Researcher: The target is a bacterial VOC domain-containing protein, with this sequence: MKAGHIELPVSDPVRSMKFYTEVLGFKLDVNQDNRFIWLTSNGYTLLLRPGKPATGDFSASPNLCLYVADVAGAVHRLAAHGVQLIEHSSCIHFRDPDGHWFQVANPGDDHSSDAASGA

The starting nanobody, numbered sequentially along its chain, is: QVQLQESGGGLVQAGGSLRLSCAASGSTLSTYSNGWYRQAPGKEREFVAGILRSGITIYADSVKGRFTISRDNDTVYLQMNSLKPEDTAVYYCAANENIFSRSTDGVDYWGQGTQVTVSS

Modeller: All structures and outcomes here come from computational prediction, not from measurement.

Researcher: Is Ile58Asp + Arg102Ser in the binder likely to harm binding?

Modeller: Yes, likely very harmful. Ile58 in CDR2 lies against Val75, His76 and Ala79 of a target helix, and Arg102 in CDR3 against the target's Ala79 and Ala80. The variant has no reliable pose. Short polar side chains may cover this largely nonpolar surface poorly.

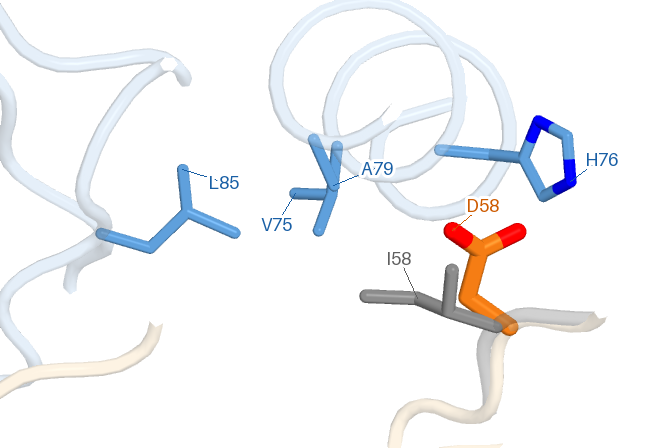
Ile58Asp on the earlier design's pose near target Val75, His76 and Ala79, with the old side chain gray, the new one orange and the target blue. Only one of the repeated predictions is pictured each time, with dashes for its possible hydrogen bonds; the discussion ignores those that don't recur across predictions.

Researcher: Does Leu52Ser + Asn98Tyr + Arg102Tyr improve complementarity with the target?

Modeller: No, predicted binding worsens sharply. Leu52 in CDR2 rests on the target's Glu87, while Asn98 in CDR3 only grazes the Leu85 to Glu87 strand. Serine offers less packing surface, and a rigid ring may not follow Arg102's path over the helix, but with no dependable pose these remain guesses.

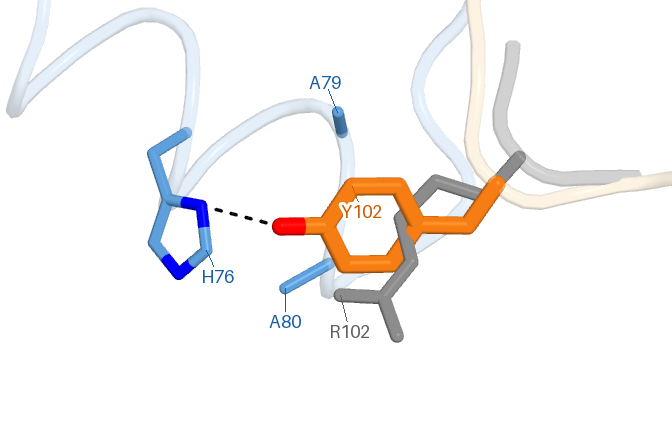
Arg102Tyr beside target His76, Ala79 and Ala80.

Researcher: Does the Ser33Asn + Ile56Leu variant hold onto the target as well as before?

Modeller: No, it is predicted to hold on far less well. Ser33 in CDR1 just brushes the target's Glu87, whereas Ile56 in CDR2 fits against its Ala72, Val75 and Ile92. The variant cannot be placed with confidence. Leucine is also hydrophobic, so its branching may matter, or asparagine may crowd position 33.

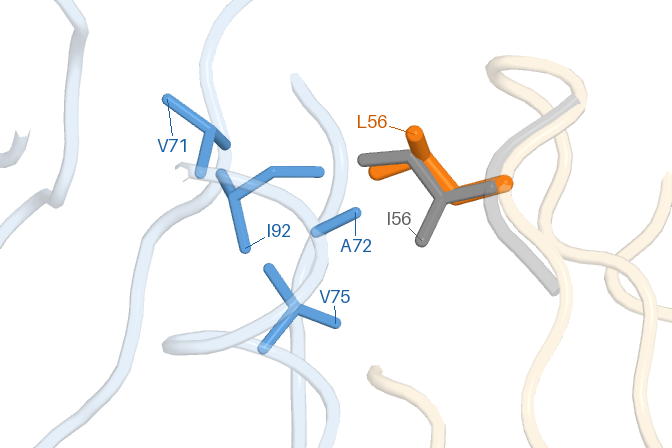
Ile56Leu on the earlier pose, near target Ala72, Val75 and Ile92.

Researcher: True or false: Tyr59Arg + Phe100Leu binds about as well as the starting design?

Modeller: False; predicted binding is much worse. The backbone of binder Tyr59 hydrogen-bonds to the target's His76, and Phe100 both packs against the target's Leu85 and pairs with it backbone to backbone. Such bonds could in principle survive a side-chain swap, yet no convincing pose emerges. The rings may help support the loops.

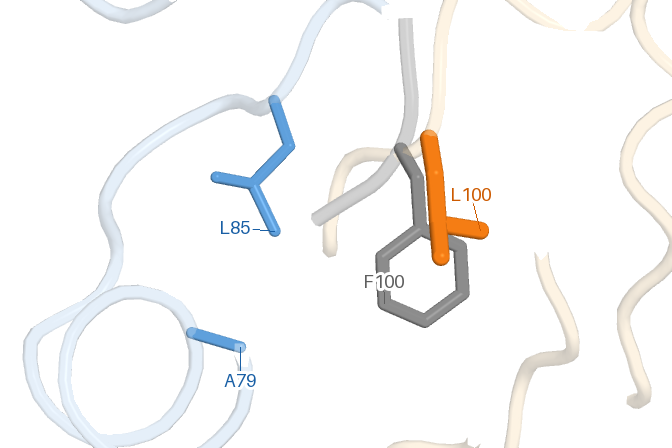
Phe100Leu near target Ala79 and Leu85.

Researcher: Is Ser54Arg + Ile56Val likely to be harmful?

Modeller: Yes, likely very harmful, and the pose becomes uncertain. Ser54 in CDR2 hydrogen-bonds to the target's Glu87 through both backbone and side chain. Arginine might seem a natural partner for glutamate, but may not fit here, while valine shortens the binder's reach into the hydrophobic patch.

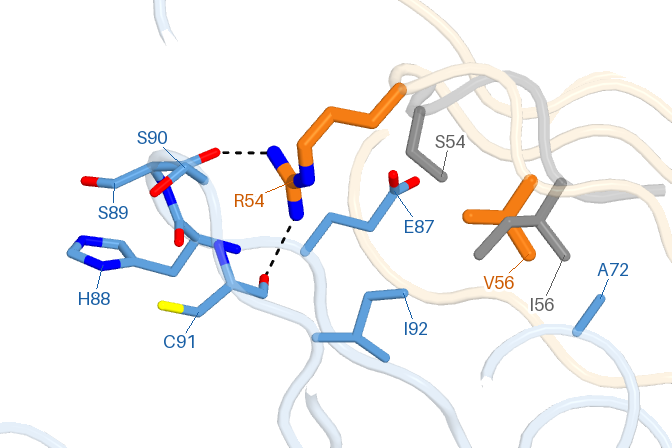
Ser54Arg + Ile56Val near target Ala72, Glu87, Ser90 and Ile92.

Researcher: Does Arg53Asn + Arg102Lys make for a better fit?

Modeller: No, predicted binding worsens. Arg53 in CDR2 grips the target's Glu87 through packing, hydrogen bonds and a salt bridge. Asparagine lacks its reach and charge, and lysine at 102 keeps the charge but loses the flat guanidinium group. Without a trustworthy pose, neither can be singled out.

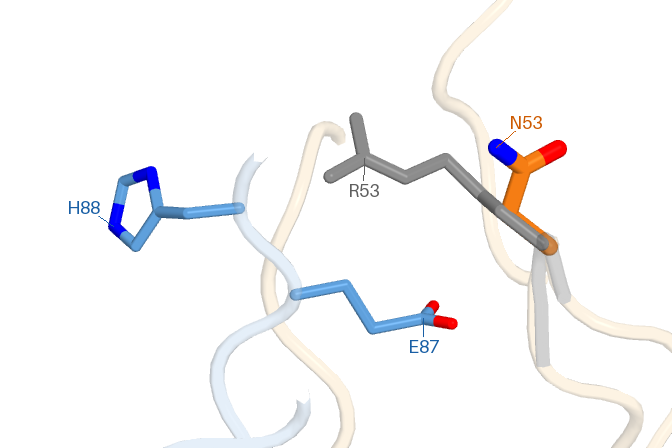
Arg53Asn beside target Glu87 and His88.

Researcher: Does Ser54Leu + Asn98Lys keep its hold on the target?

Modeller: Yes, and it is predicted to hold on better, so it becomes the best design so far. Leu54 gives up serine's side-chain hydrogen bond to the target's Glu87, keeps the backbone one, and now packs against the target's Ser90 and Ile92. Lys98 skims the strand as asparagine did. The new packing is the likelier cause, though the mutations come together.

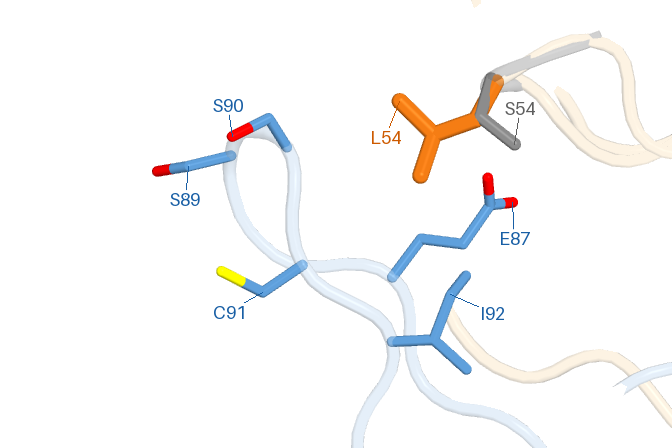
Ser54Leu near target Glu87, Ser90 and Ile92.

Researcher: Claim: adding Thr57Gln + Ile58Pro to that design leaves binding about equal. True or false?

Modeller: False; the variant is predicted to bind worse. In CDR2, Gln57 loses threonine's faint touch on the target's His76. Ile58 packs against His76 and Ala79, but proline only grazes His76. Proline also restricts the backbone, which may loosen this segment's fit to the helix.

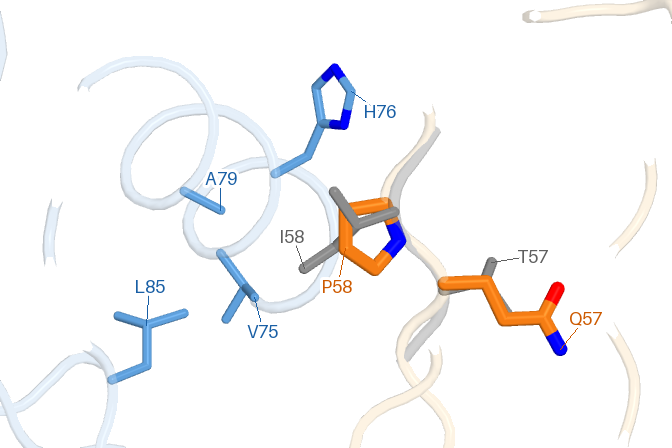
Thr57Gln + Ile58Pro near target Val75, His76 and Ala79.

Researcher: Is Leu52Ala + Ile56Leu likely to hurt?

Modeller: Yes, likely a great deal, with no credible pose. Alanine trims the side chain resting on the target's Glu87, and leucine reshapes the one against its Ala72 and Val75. Both positions have appeared in poor variants before, suggesting that CDR2 depends on their size and shape.

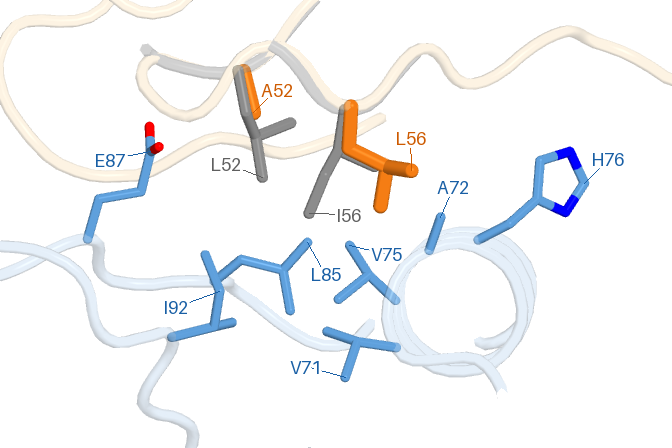
Leu52Ala + Ile56Leu on the earlier pose, near target Ala72, Val75 and Glu87.

Researcher: Does Leu54Ile + Ser101Thr improve complementarity?

Modeller: No, modelled binding worsens. Ile54 keeps the backbone bond to the target's Glu87 and the packing on Ser90 and Ile92. Thr101 in CDR3 lies against the target's Gln84, as serine does. Both add a branch next to the backbone, but the contacts do not explain the loss.

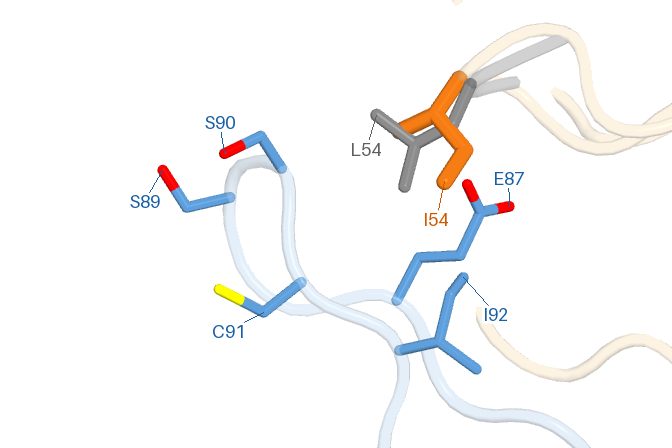
Leu54Ile near target Glu87, Ser90 and Ile92.

Researcher: Does the Arg53Lys + Ser101Gln variant hold on as well as the best design so far?

Modeller: Yes, about as well in the prediction, and it is not carried forward. Lys53 keeps its packing and backbone hydrogen bond with the target's Glu87, but loses the salt bridge and the bond to that residue's backbone. Gln101 adds a hydrogen bond to the target's Gln84. The changes may offset each other, or both may matter little.

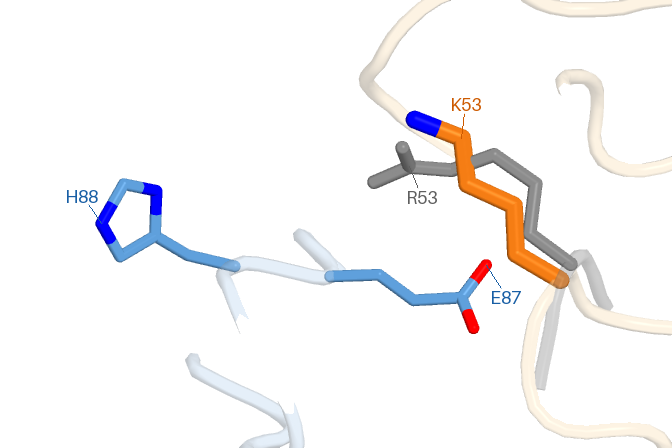
Arg53Lys beside target Glu87 and His88.

Researcher: True or false: Ser33Asn + Ile56Gly + Thr57His binds about as well as the best design so far?

Modeller: False; it is predicted to bind far worse and has no settled pose. Binder Ser33 and Thr57 scarcely reach the target, while glycine removes the whole side chain covering the target's Ala72 and Val75. That loss is a plausible cause, though Ser33Asn also featured in an earlier steep drop.

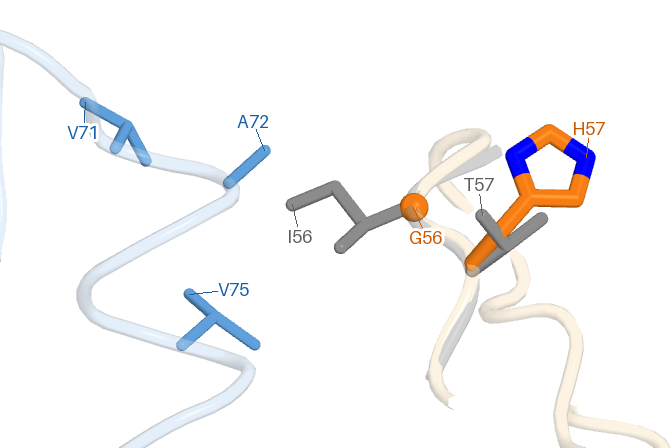
Ile56Gly + Thr57His on the earlier pose, near target Val71, Ala72 and Val75.

Researcher: Is Leu54His + Ile58Glu + Arg102Asn likely to damage binding?

Modeller: Yes, likely severely. Histidine replaces the leucine against the target's Ser90 and Ile92, glutamate brings a negative charge to its His76 and Ala79, and asparagine shortens the reach over Ala79 and Ala80. The pose is unreliable, perhaps because so much nonpolar packing is disturbed at once.

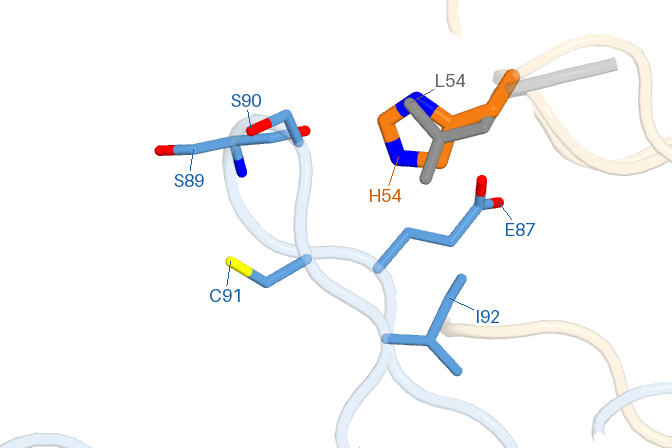
Leu54His on the earlier pose, near target Glu87, Ser90 and Ile92.

Researcher: Does Arg53Lys + Gly106Asp improve the fit?

Modeller: Yes, predicted binding improves, making this the best design so far. Gly106 in CDR3 has no lasting target contact, whereas Asp106 packs against the target's Gln84 and hydrogen-bonds to it, a natural pairing of carboxylate and amide. Lys53 again gives up the salt bridge to the target's Glu87, and binder Phe100 stops packing on Leu85. Arg53Lys brought no gain with its earlier partner, which points toward Asp106 without isolating it.

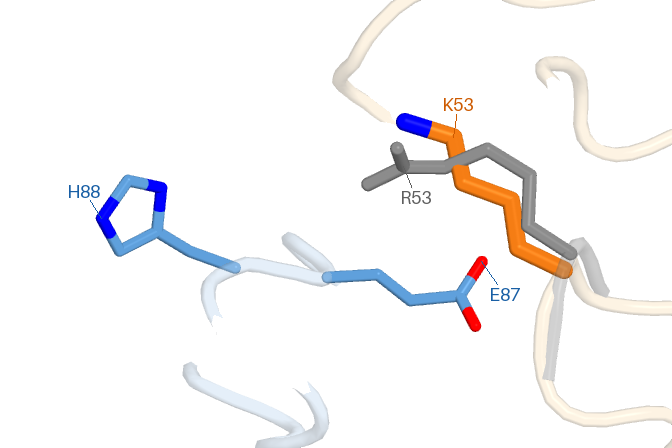
Arg53Lys next to target Glu87 and His88.

Researcher: Does that design still hold on as well with Phe100Leu + Ser101Tyr + Arg102Tyr?

Modeller: No, its predicted hold is far weaker. This stretch of CDR3 pairs with the backbone of the target's Leu85 and lies against its Gln84, Ala79 and Ala80. Adjacent tyrosines may be too bulky there, but the variant gives no firm pose to check.

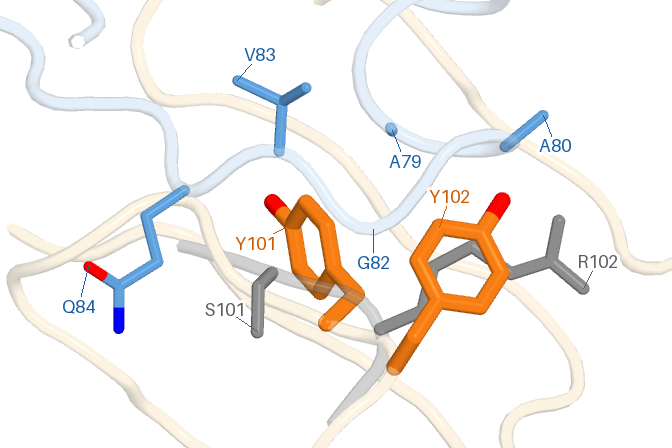
Ser101Tyr + Arg102Tyr on the earlier pose, near target Ala79, Ala80 and Gln84.

Researcher: Claim: Ser33Ala + Ile58Asn + Asn96Tyr and the best design so far bind about equally. True or false?

Modeller: False; the variant is predicted to bind better, and all its mutations are kept. Ala33 still only brushes the target's Glu87, and position 96 in CDR3 makes no steady contact before or after. Asn58 stays against the target's His76 but leaves Ala79, while binder Leu52 gains packing on Val75. CDR2 may settle differently, though the contacts do not show which mutation helps. Position 58 evidently need not be hydrophobic.

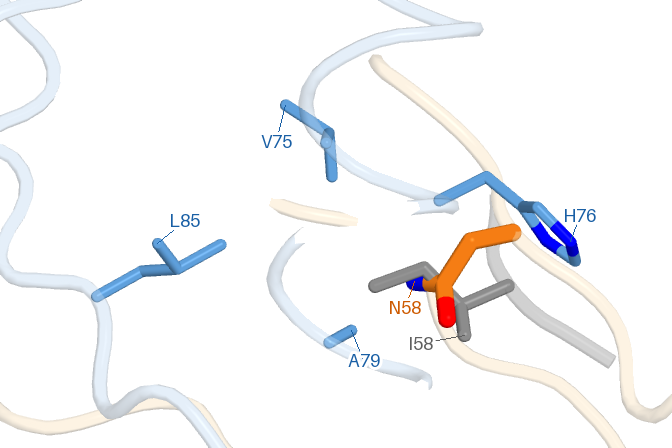
Ile58Asn near target Val75, His76 and Ala79.

Researcher: Is Lys53Tyr + Tyr59Gln + Phe100Glu likely to harm that design?

Modeller: Yes, likely greatly, and no clear pose remains. These binder residues hydrogen-bond through their backbones to the target's Glu87, His76 and Leu85, respectively. Tyrosine removes a positive charge beside Glu87, glutamine removes a ring, and glutamate puts a charge near hydrophobic Leu85. Any of these could unsettle the loops.

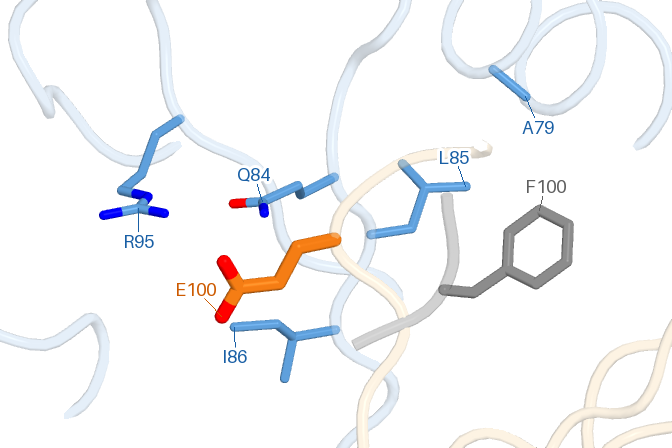
Phe100Glu on the earlier pose, near target Gln84, Leu85 and Ile86.

Researcher: Does Tyr59Phe + Phe100Leu improve complementarity?

Modeller: No, predicted binding worsens, although the backbone bonds to the target's His76 and Leu85 both persist. The contacts do not account for the drop. Phe100Leu can therefore coexist with a defined pose, though every variant carrying it has fared worse.

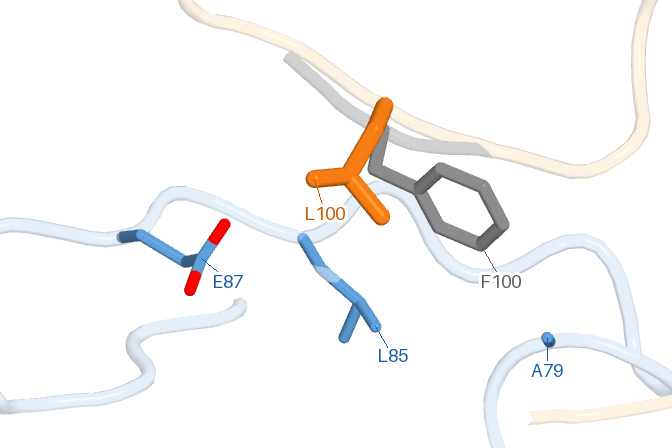
Phe100Leu near target Ala79, Leu85 and Glu87.

Researcher: Which design is best overall?

Modeller: The one carrying Ser33Ala + Arg53Lys + Ser54Leu + Ile58Asn + Asn96Tyr + Asn98Lys + Gly106Asp. It has a confidently modelled interface and is predicted to bind far better than the start. Its sequence is: QVQLQESGGGLVQAGGSLRLSCAASGSTLSTYANGWYRQAPGKEREFVAGILKLGITNYADSVKGRFTISRDNDTVYLQMNSLKPEDTAVYYCAAYEKIFSRSTDDVDYWGQGTQVTVSS

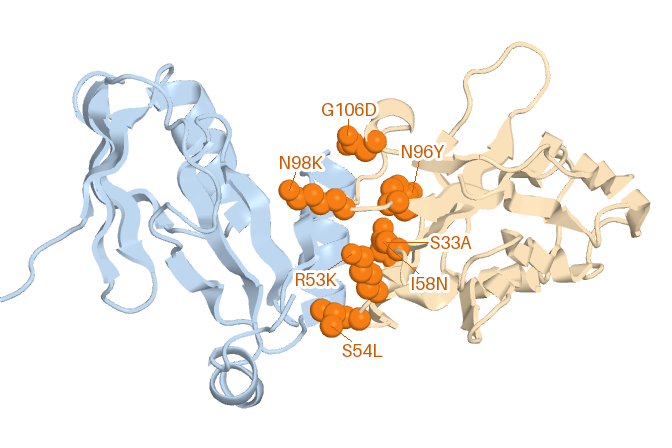
The whole final complex, with the target pale blue, the binder pale orange and side chains that differ from the start as orange spheres.

Researcher: What does this target want from a binder?

Modeller: The predictions favor a hydrophobic CDR2 between the target's helix and strands: Leu52 against Val75, Glu87 and Ile92, Leu54 against Ser90 and Ile92, and Ile56 against Ala72 and Val75. Binder position 53 suits a long, positive side chain beside Glu87, though a salt bridge appears dispensable. Neutral Asn58 and the backbone of Tyr59 meet the target's His76.

In CDR3, they favor Phe100 pairing with the backbone of the target's Leu85, and Arg102 lying across Ala79 and Ala80 while hydrogen-bonding to His76. Binder Lys98 and Ile99 cover the target's Ile86, and Ile99, a small Ser101 and a hydrogen-bonding Asp106 surround its Gln84.

They disfavor shrinking Leu52, replacing Ile56, Tyr59, Phe100 or Arg102, putting an acid or proline at 58, and putting arginine, histidine or isoleucine at 54. Every step combines mutations, so these preferences are inferred from patterns across variants.